# An antibody against the arginine-rich face of a TGS domain

The surface this antibody Fv covered was a patch of strands and connecting loops, rich in arginine and dotted with hydrophobic side chains. It belonged to a TGS domain-containing protein from Gemmatimonadota.

Target sequence: MSEAVRIYINGKPLDVEPTATALEAVAVWDETQADAIRSGERMITDSRGIQTANDTVVHNGAIFRIVRARQTAGDDSDYDSL

Starting Fv: VH: QVQLQESGPGLVKPSETLSLTCTVSGGSVSDSIPLWGWIRQPPGKGLEWIGSIFYDGVTLYNPSLKSRVTISVDTSKNQFSLKMNSMTAADTAVYYCARLNDVFDSDDEYYEYYGFDYWGQGTLVTVSS VL: QSALTQPPSVSGAPGQRVAISCTGSSANIGAGYAVHWYQQLPRTAPKLLIYGNSNRPSGVPDRFSGSQSGTSASLVITGLQPEDEADYFCQSYDRSLNADVFGTGTKVTVL

Structures and outcomes alike were computational predictions, not assay measurements. Antibody residues are marked heavy or light and numbered sequentially along each chain, and unmarked residues belong to the target. Each candidate was compared with the parent sequence, the best design up to that point.

## Heavy CDR-H2 and CDR-H3

The first candidate was heavy F54L+V58F, in CDR-H2, where the phenylalanine had rested on I63 and the valine on Y8 and G61. Predicted affinity rose sharply, and this became the parent sequence. Heavy L54 touched both Y8 and I63, while heavy F58 spanned Y8, N60 and G61. Moving the ring probably covered this patch better, though neither mutation was tried alone.

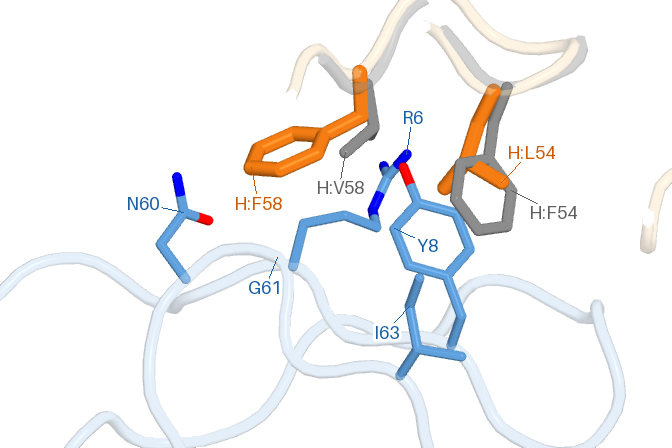
Heavy F54L+V58F beside R6, Y8, N60, G61 and I63, with old side chains in gray, new ones in orange and target residues in blue. Each close-up shows one of several predicted models, with close polar atoms joined by dashes; the text goes by what most predictions agree on, which may be fewer bonds.

Heavy Y113D replaced a CDR-H3 tyrosine that lay on R48 and G49 and hydrogen-bonded to the G49 backbone. It seemed to hurt modelled binding badly. The aspartate only grazed R48, suggesting that an opposite charge could not replace the ring's broad surface.

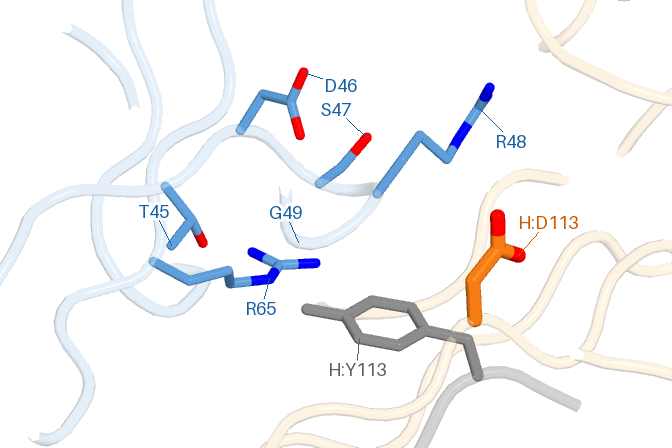
Heavy Y113D with S47, R48, G49 and R65.

Heavy D56E+Y111H changed an aspartate that held R6 by a salt bridge and Y8 by a hydrogen bond, plus a tyrosine that bonded to N10 and lay on R65 and V67. Predicted engagement waned greatly. The pose shifted and all those polar links vanished, although heavy E56 touched Y8 and P13 and heavy H111 still met R65 and V67. Side-chain length may have mattered at either site.

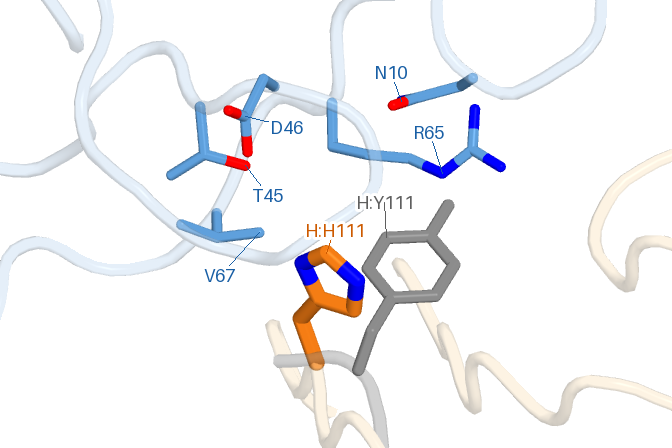
Heavy Y111H with N10, R65 and V67.

## The edge at R42 and R68

In heavy L35R+E109I, the CDR-H1 leucine had only brushed R48, while the CDR-H3 glutamate had formed salt bridges with R42 and R68 and a backbone hydrogen bond with R68. Computed affinity fell steeply. In a shifted pose, heavy I109 made only glancing contact and heavy R35 sat near the like-charged R48. Both changes plausibly suited this positive surface poorly.

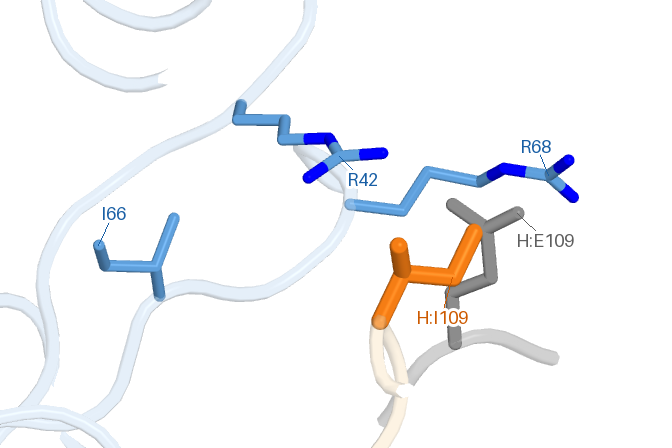
Heavy E109I with R42, I66 and R68.

Heavy D107N neutralized a CDR-H3 aspartate that scarcely reached R68 in the parent sequence. It appeared to do great harm to predicted binding. The asparagine grazed R42, and heavy Y110 lost its contacts with M43 and G49. Losing negative charge may have contributed, but such faint local contacts did not explain the size of the drop.

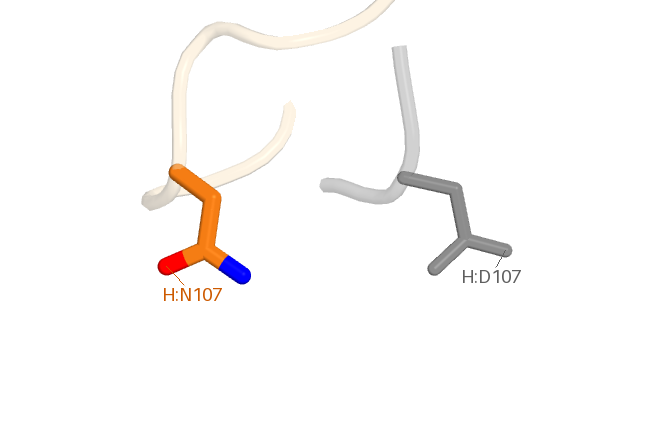
Heavy D107N, with the old binder laid onto the new pose and no target residue close enough to draw.

## The loops at G61 and I50

Heavy L60Y altered a CDR-H2 leucine that had no consistent contact with the target. Modelled engagement intensified clearly, and the mutation joined the parent sequence. The tyrosine packed against G61 and I63 and hydrogen-bonded to the G61 backbone. Its length and hydroxyl probably let it use a backbone left accessible by glycine's lack of a side chain.

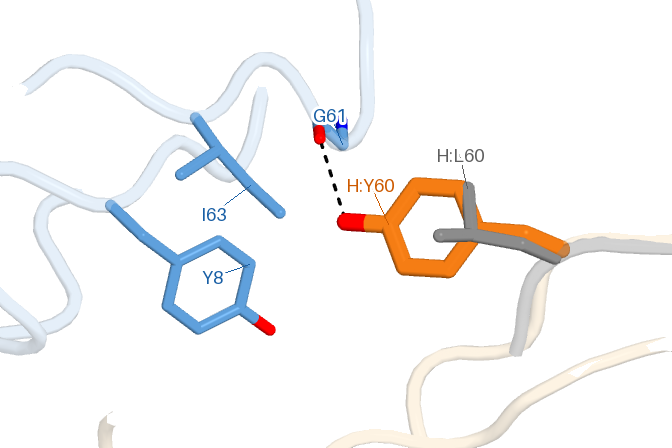
Heavy L60Y with Y8, G61 and I63.

Light G32Y+Y33H lay in CDR-L1, where the glycine had skimmed I50 and the tyrosine had bonded to D46 while covering R48 and I50. Predicted affinity dropped a long way. The pose moved, light Y32 met R70, and light H33 retained only I50. The shorter histidine may have fallen short of D46, or the added bulk beside it may have displaced the loop.

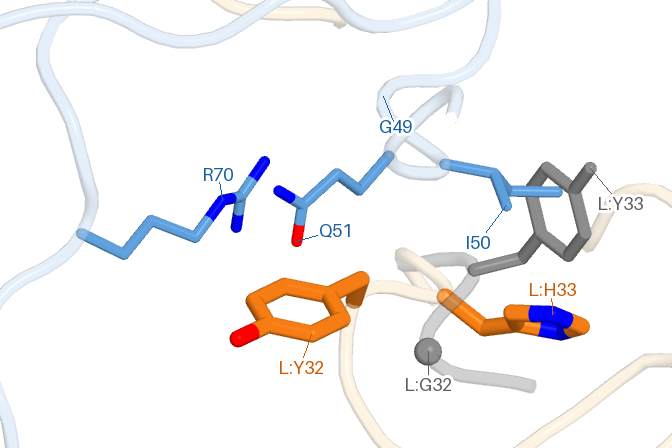
Light G32Y+Y33H near G49, I50, Q51 and R70, with the old binder laid onto the new pose.

## Along CDR-H3 and the Y8 strand

Heavy F104L changed a CDR-H3 phenylalanine with no stable target contact. It looked very damaging to computed binding. The leucine made no stable contact either, yet the pose shifted. Contacts offered no explanation, although the ring might have supported the loop's shape.

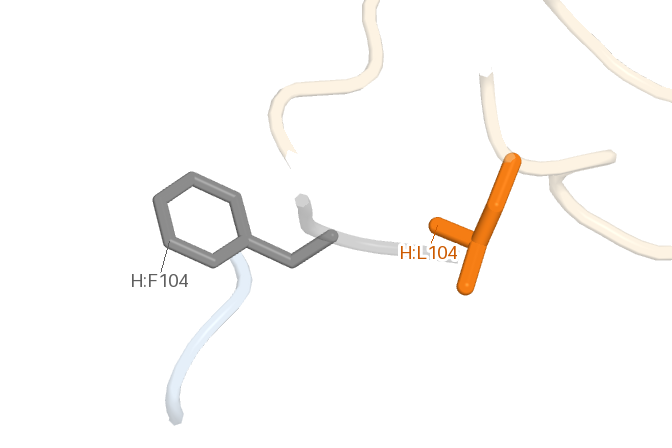
Heavy F104L, with the old binder laid onto the new pose and no target residue within drawing range.

Heavy F104L+E109Q paired that mutation with an amide in place of the glutamate bridging R42 and R68. Predicted engagement weakened severely, and no reliable pose emerged. Glutamine cannot form salt bridges, but heavy F104L had already fared poorly alone, so the cost of the lost charge was unclear.

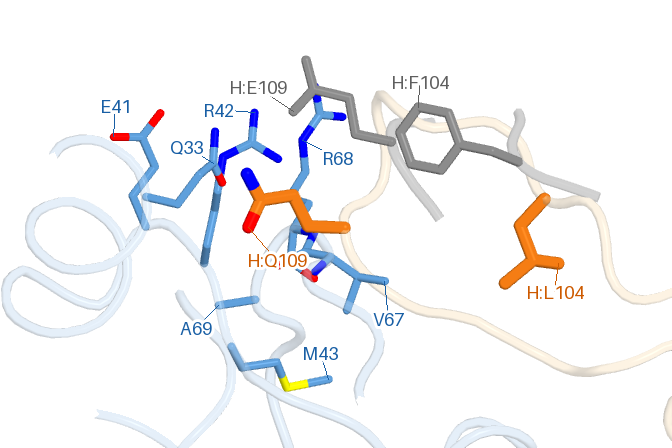
Heavy F104L+E109Q laid onto the parent's pose, near R42, M43, V67 and R68.

Heavy D56W+D107Y put aromatics in place of the aspartate gripping R6 and Y8 and the one skirting R68. Modelled affinity fell heavily. The pose shifted, leaving heavy W56 on G11 and heavy Y107 hardly touching R68. A new salt bridge from heavy D108 to R68 apparently could not offset the lost hold on R6 and Y8.

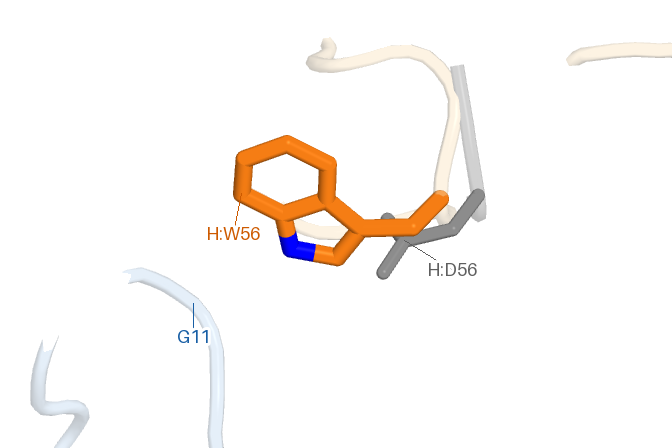
Heavy D56W beside G11, with the old binder laid onto the new pose.

Heavy Y113G removed the ring then lying across S47, R48 and G49. This seemed to cost a great deal of predicted binding. Glycine made no lasting contact, and heavy Y111 traded R65 and V67 for S47 and R48. As with aspartate, the likely problem was the missing ring, whose neighbor moved toward the vacancy both times.

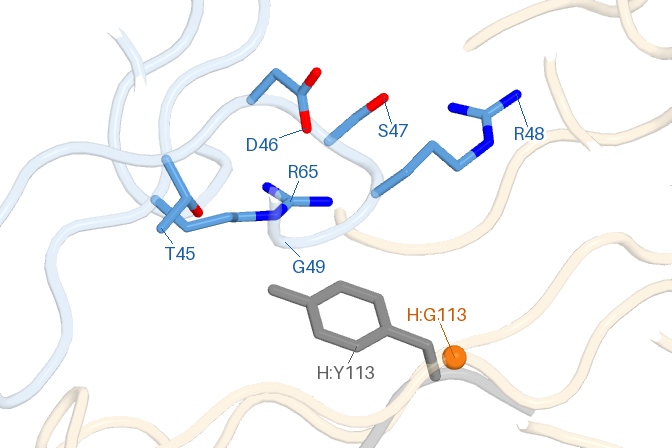
Heavy Y113G with S47, R48, G49 and R65.

Heavy F58M replaced the phenylalanine covering Y8, N60 and G61. Computed engagement faded drastically, and the complex could not be placed with confidence. Methionine is hydrophobic but flexible, so the site probably preferred a flat, rigid ring.

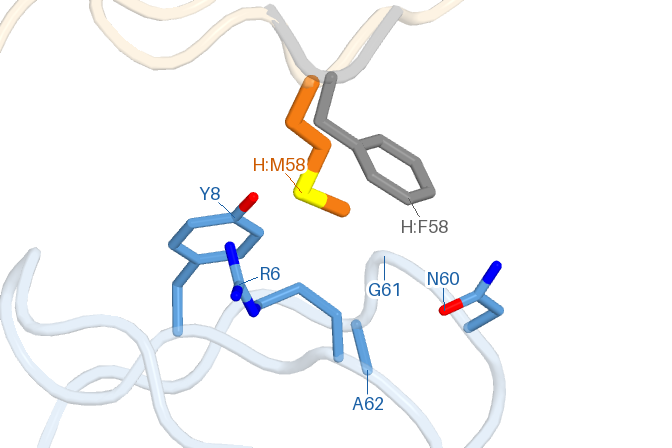
Heavy F58M laid onto the parent's pose, near R6, Y8, N60 and G61.

## Around R48, R65 and V67

Heavy S32I+light D100P changed a CDR-H1 serine resting on G11 and a CDR-L3 aspartate salt-bridged to R48. Predicted affinity declined sharply. The antibody adopted a different pose, with heavy I32 against G49, V67 and the R65 backbone, and light P100 lacking any steady partner. Either the lost charge or the added bulk could have unseated it.

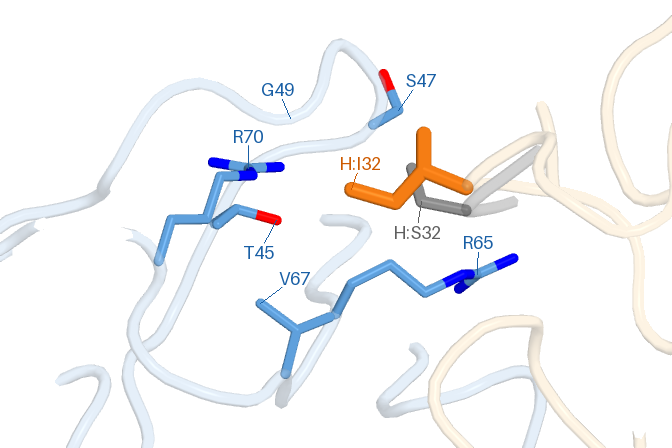
Heavy S32I near G49, R65 and V67, with the old binder laid onto the new pose.

Heavy Y110V+light Y33Q replaced two tyrosines. The heavy one had covered M43, V67 and R70 and bonded to the G49 backbone, while the light one had held D46, R48 and I50. The pair looked highly detrimental to modelled binding. In a shifted pose, the valine lost steady contact and the glutamine merely brushed the old partners, probably because smaller side chains covered less surface.

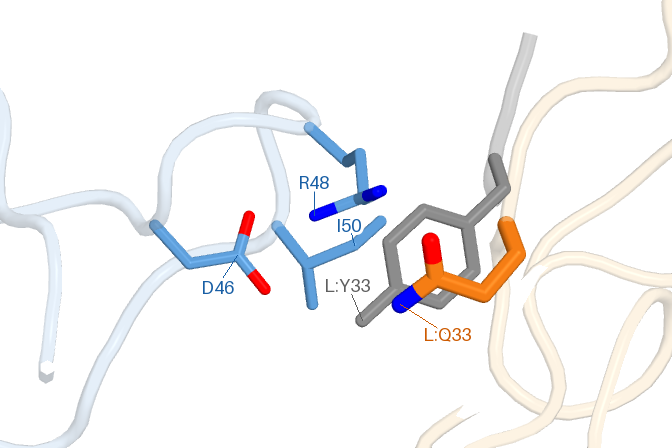
Light Y33Q with D46, R48 and I50.

Heavy D102V+E112Y removed two CDR-H3 acids, the first salt-bridged to R65 and the second without a regular target contact. Predicted engagement grew distinctly, and both mutations entered the parent sequence. The valine only grazed R65 and the tyrosine found no steady partner, so these contacts did not explain the gain or assign it to either mutation. The salt bridge was evidently dispensable in this combination.

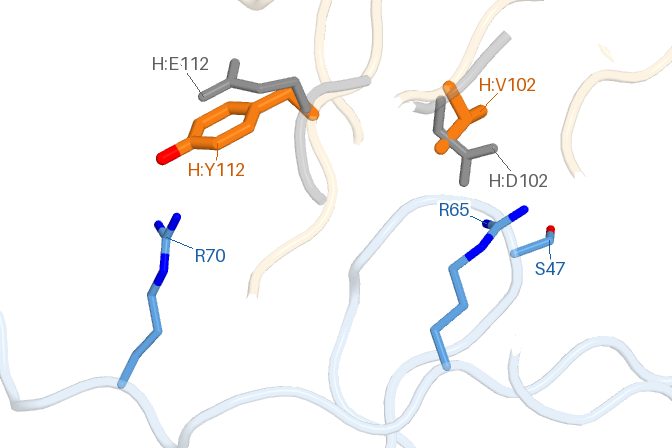
Heavy D102V+E112Y with S47, R65 and R70.

In heavy L35W+Y55D, both original residues had been peripheral, the leucine near R48 and the CDR-H2 tyrosine near Y8, G11 and P13. Computed affinity fell substantially. Heavy W35 packed on S47 and R48 and heavy D55 made no steady contact, while the pose shifted and heavy D56 lost its bonds to R6 and Y8. The new packing may have come at the expense of that anchor.

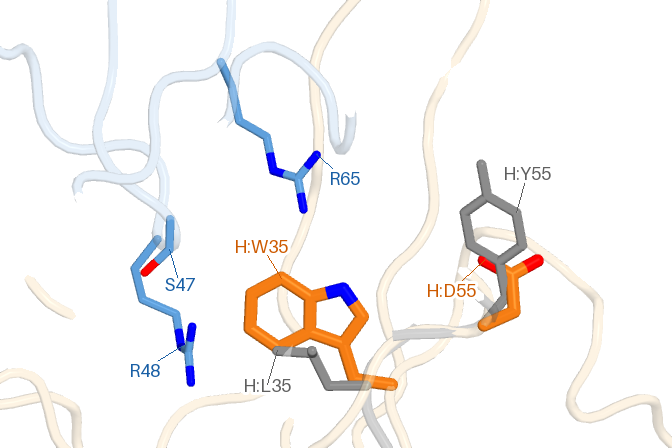
Heavy L35W+Y55D near S47, R48 and R65, with the old binder laid onto the new pose.

Heavy Y110P replaced the ring lying on M43, V67 and R70. It appeared to undermine predicted binding severely. Proline hardly touched V67, the pose moved, and the hydrogen bonds from heavy E109 to R68 and heavy Y111 to N10 disappeared. Like valine, it lacked the ring's reach, and it may also have distorted the backbone.

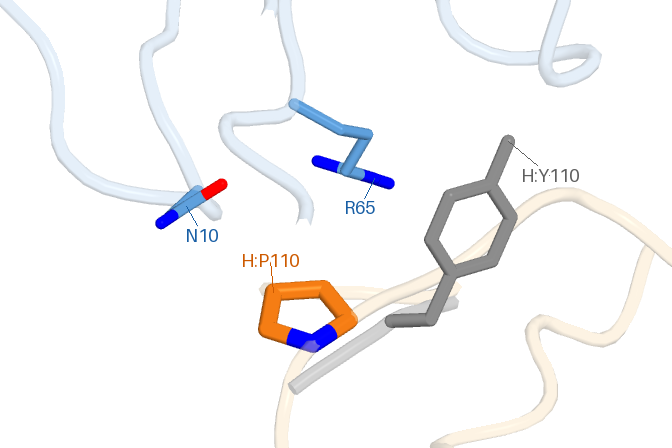
Heavy Y110P near N10 and R65, with the old binder laid onto the new pose.

## The interface as a whole

The best design carried heavy F54L+V58F+L60Y+D102V+E112Y. Its interface was confidently modelled, and its predicted binding was far better than that of the starting Fv.

Final sequence: VH: QVQLQESGPGLVKPSETLSLTCTVSGGSVSDSIPLWGWIRQPPGKGLEWIGSILYDGFTYYNPSLKSRVTISVDTSKNQFSLKMNSMTAADTAVYYCARLNVVFDSDDEYYYYYGFDYWGQGTLVTVSS VL: QSALTQPPSVSGAPGQRVAISCTGSSANIGAGYAVHWYQQLPRTAPKLLIYGNSNRPSGVPDRFSGSQSGTSASLVITGLQPEDEADYFCQSYDRSLNADVFGTGTKVTVL

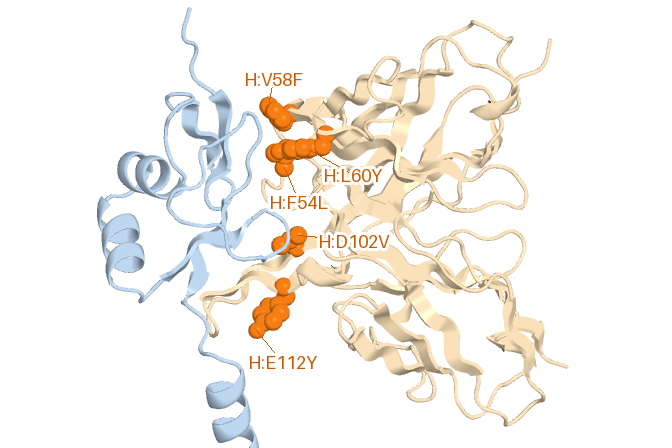
The final complex, with the target in pale blue, the binder in pale orange and side chains that differ from the start as orange spheres.

The predictions favored broad aromatic coverage. Over Y8, N60, G61 and I63, that meant phenylalanine at heavy 58, accompanied by leucine at heavy 54, and a tyrosine at heavy 60 reaching the G61 backbone. In CDR-H3, it meant heavy Y110 on M43, V67 and R70, heavy Y111 on N10, R65 and V67, and heavy Y113 across S47 to G49. Light Y33 covered D46, R48 and I50, while light Y93 lay against R48.

They also favored well-placed acids: heavy D56 at R6, heavy E109 between R42 and R68, and light D100 at R48. These three, like heavy Y111 and light Y33, were only changed alongside other mutations, so their individual worth remained uncertain.

The models argued against shrinking the contact rings, against assuming that any acid near an arginine would help, and probably against adding bulk or positive charge at heavy 35. They also favored keeping heavy F104 and heavy D107, although neither made much contact with the target.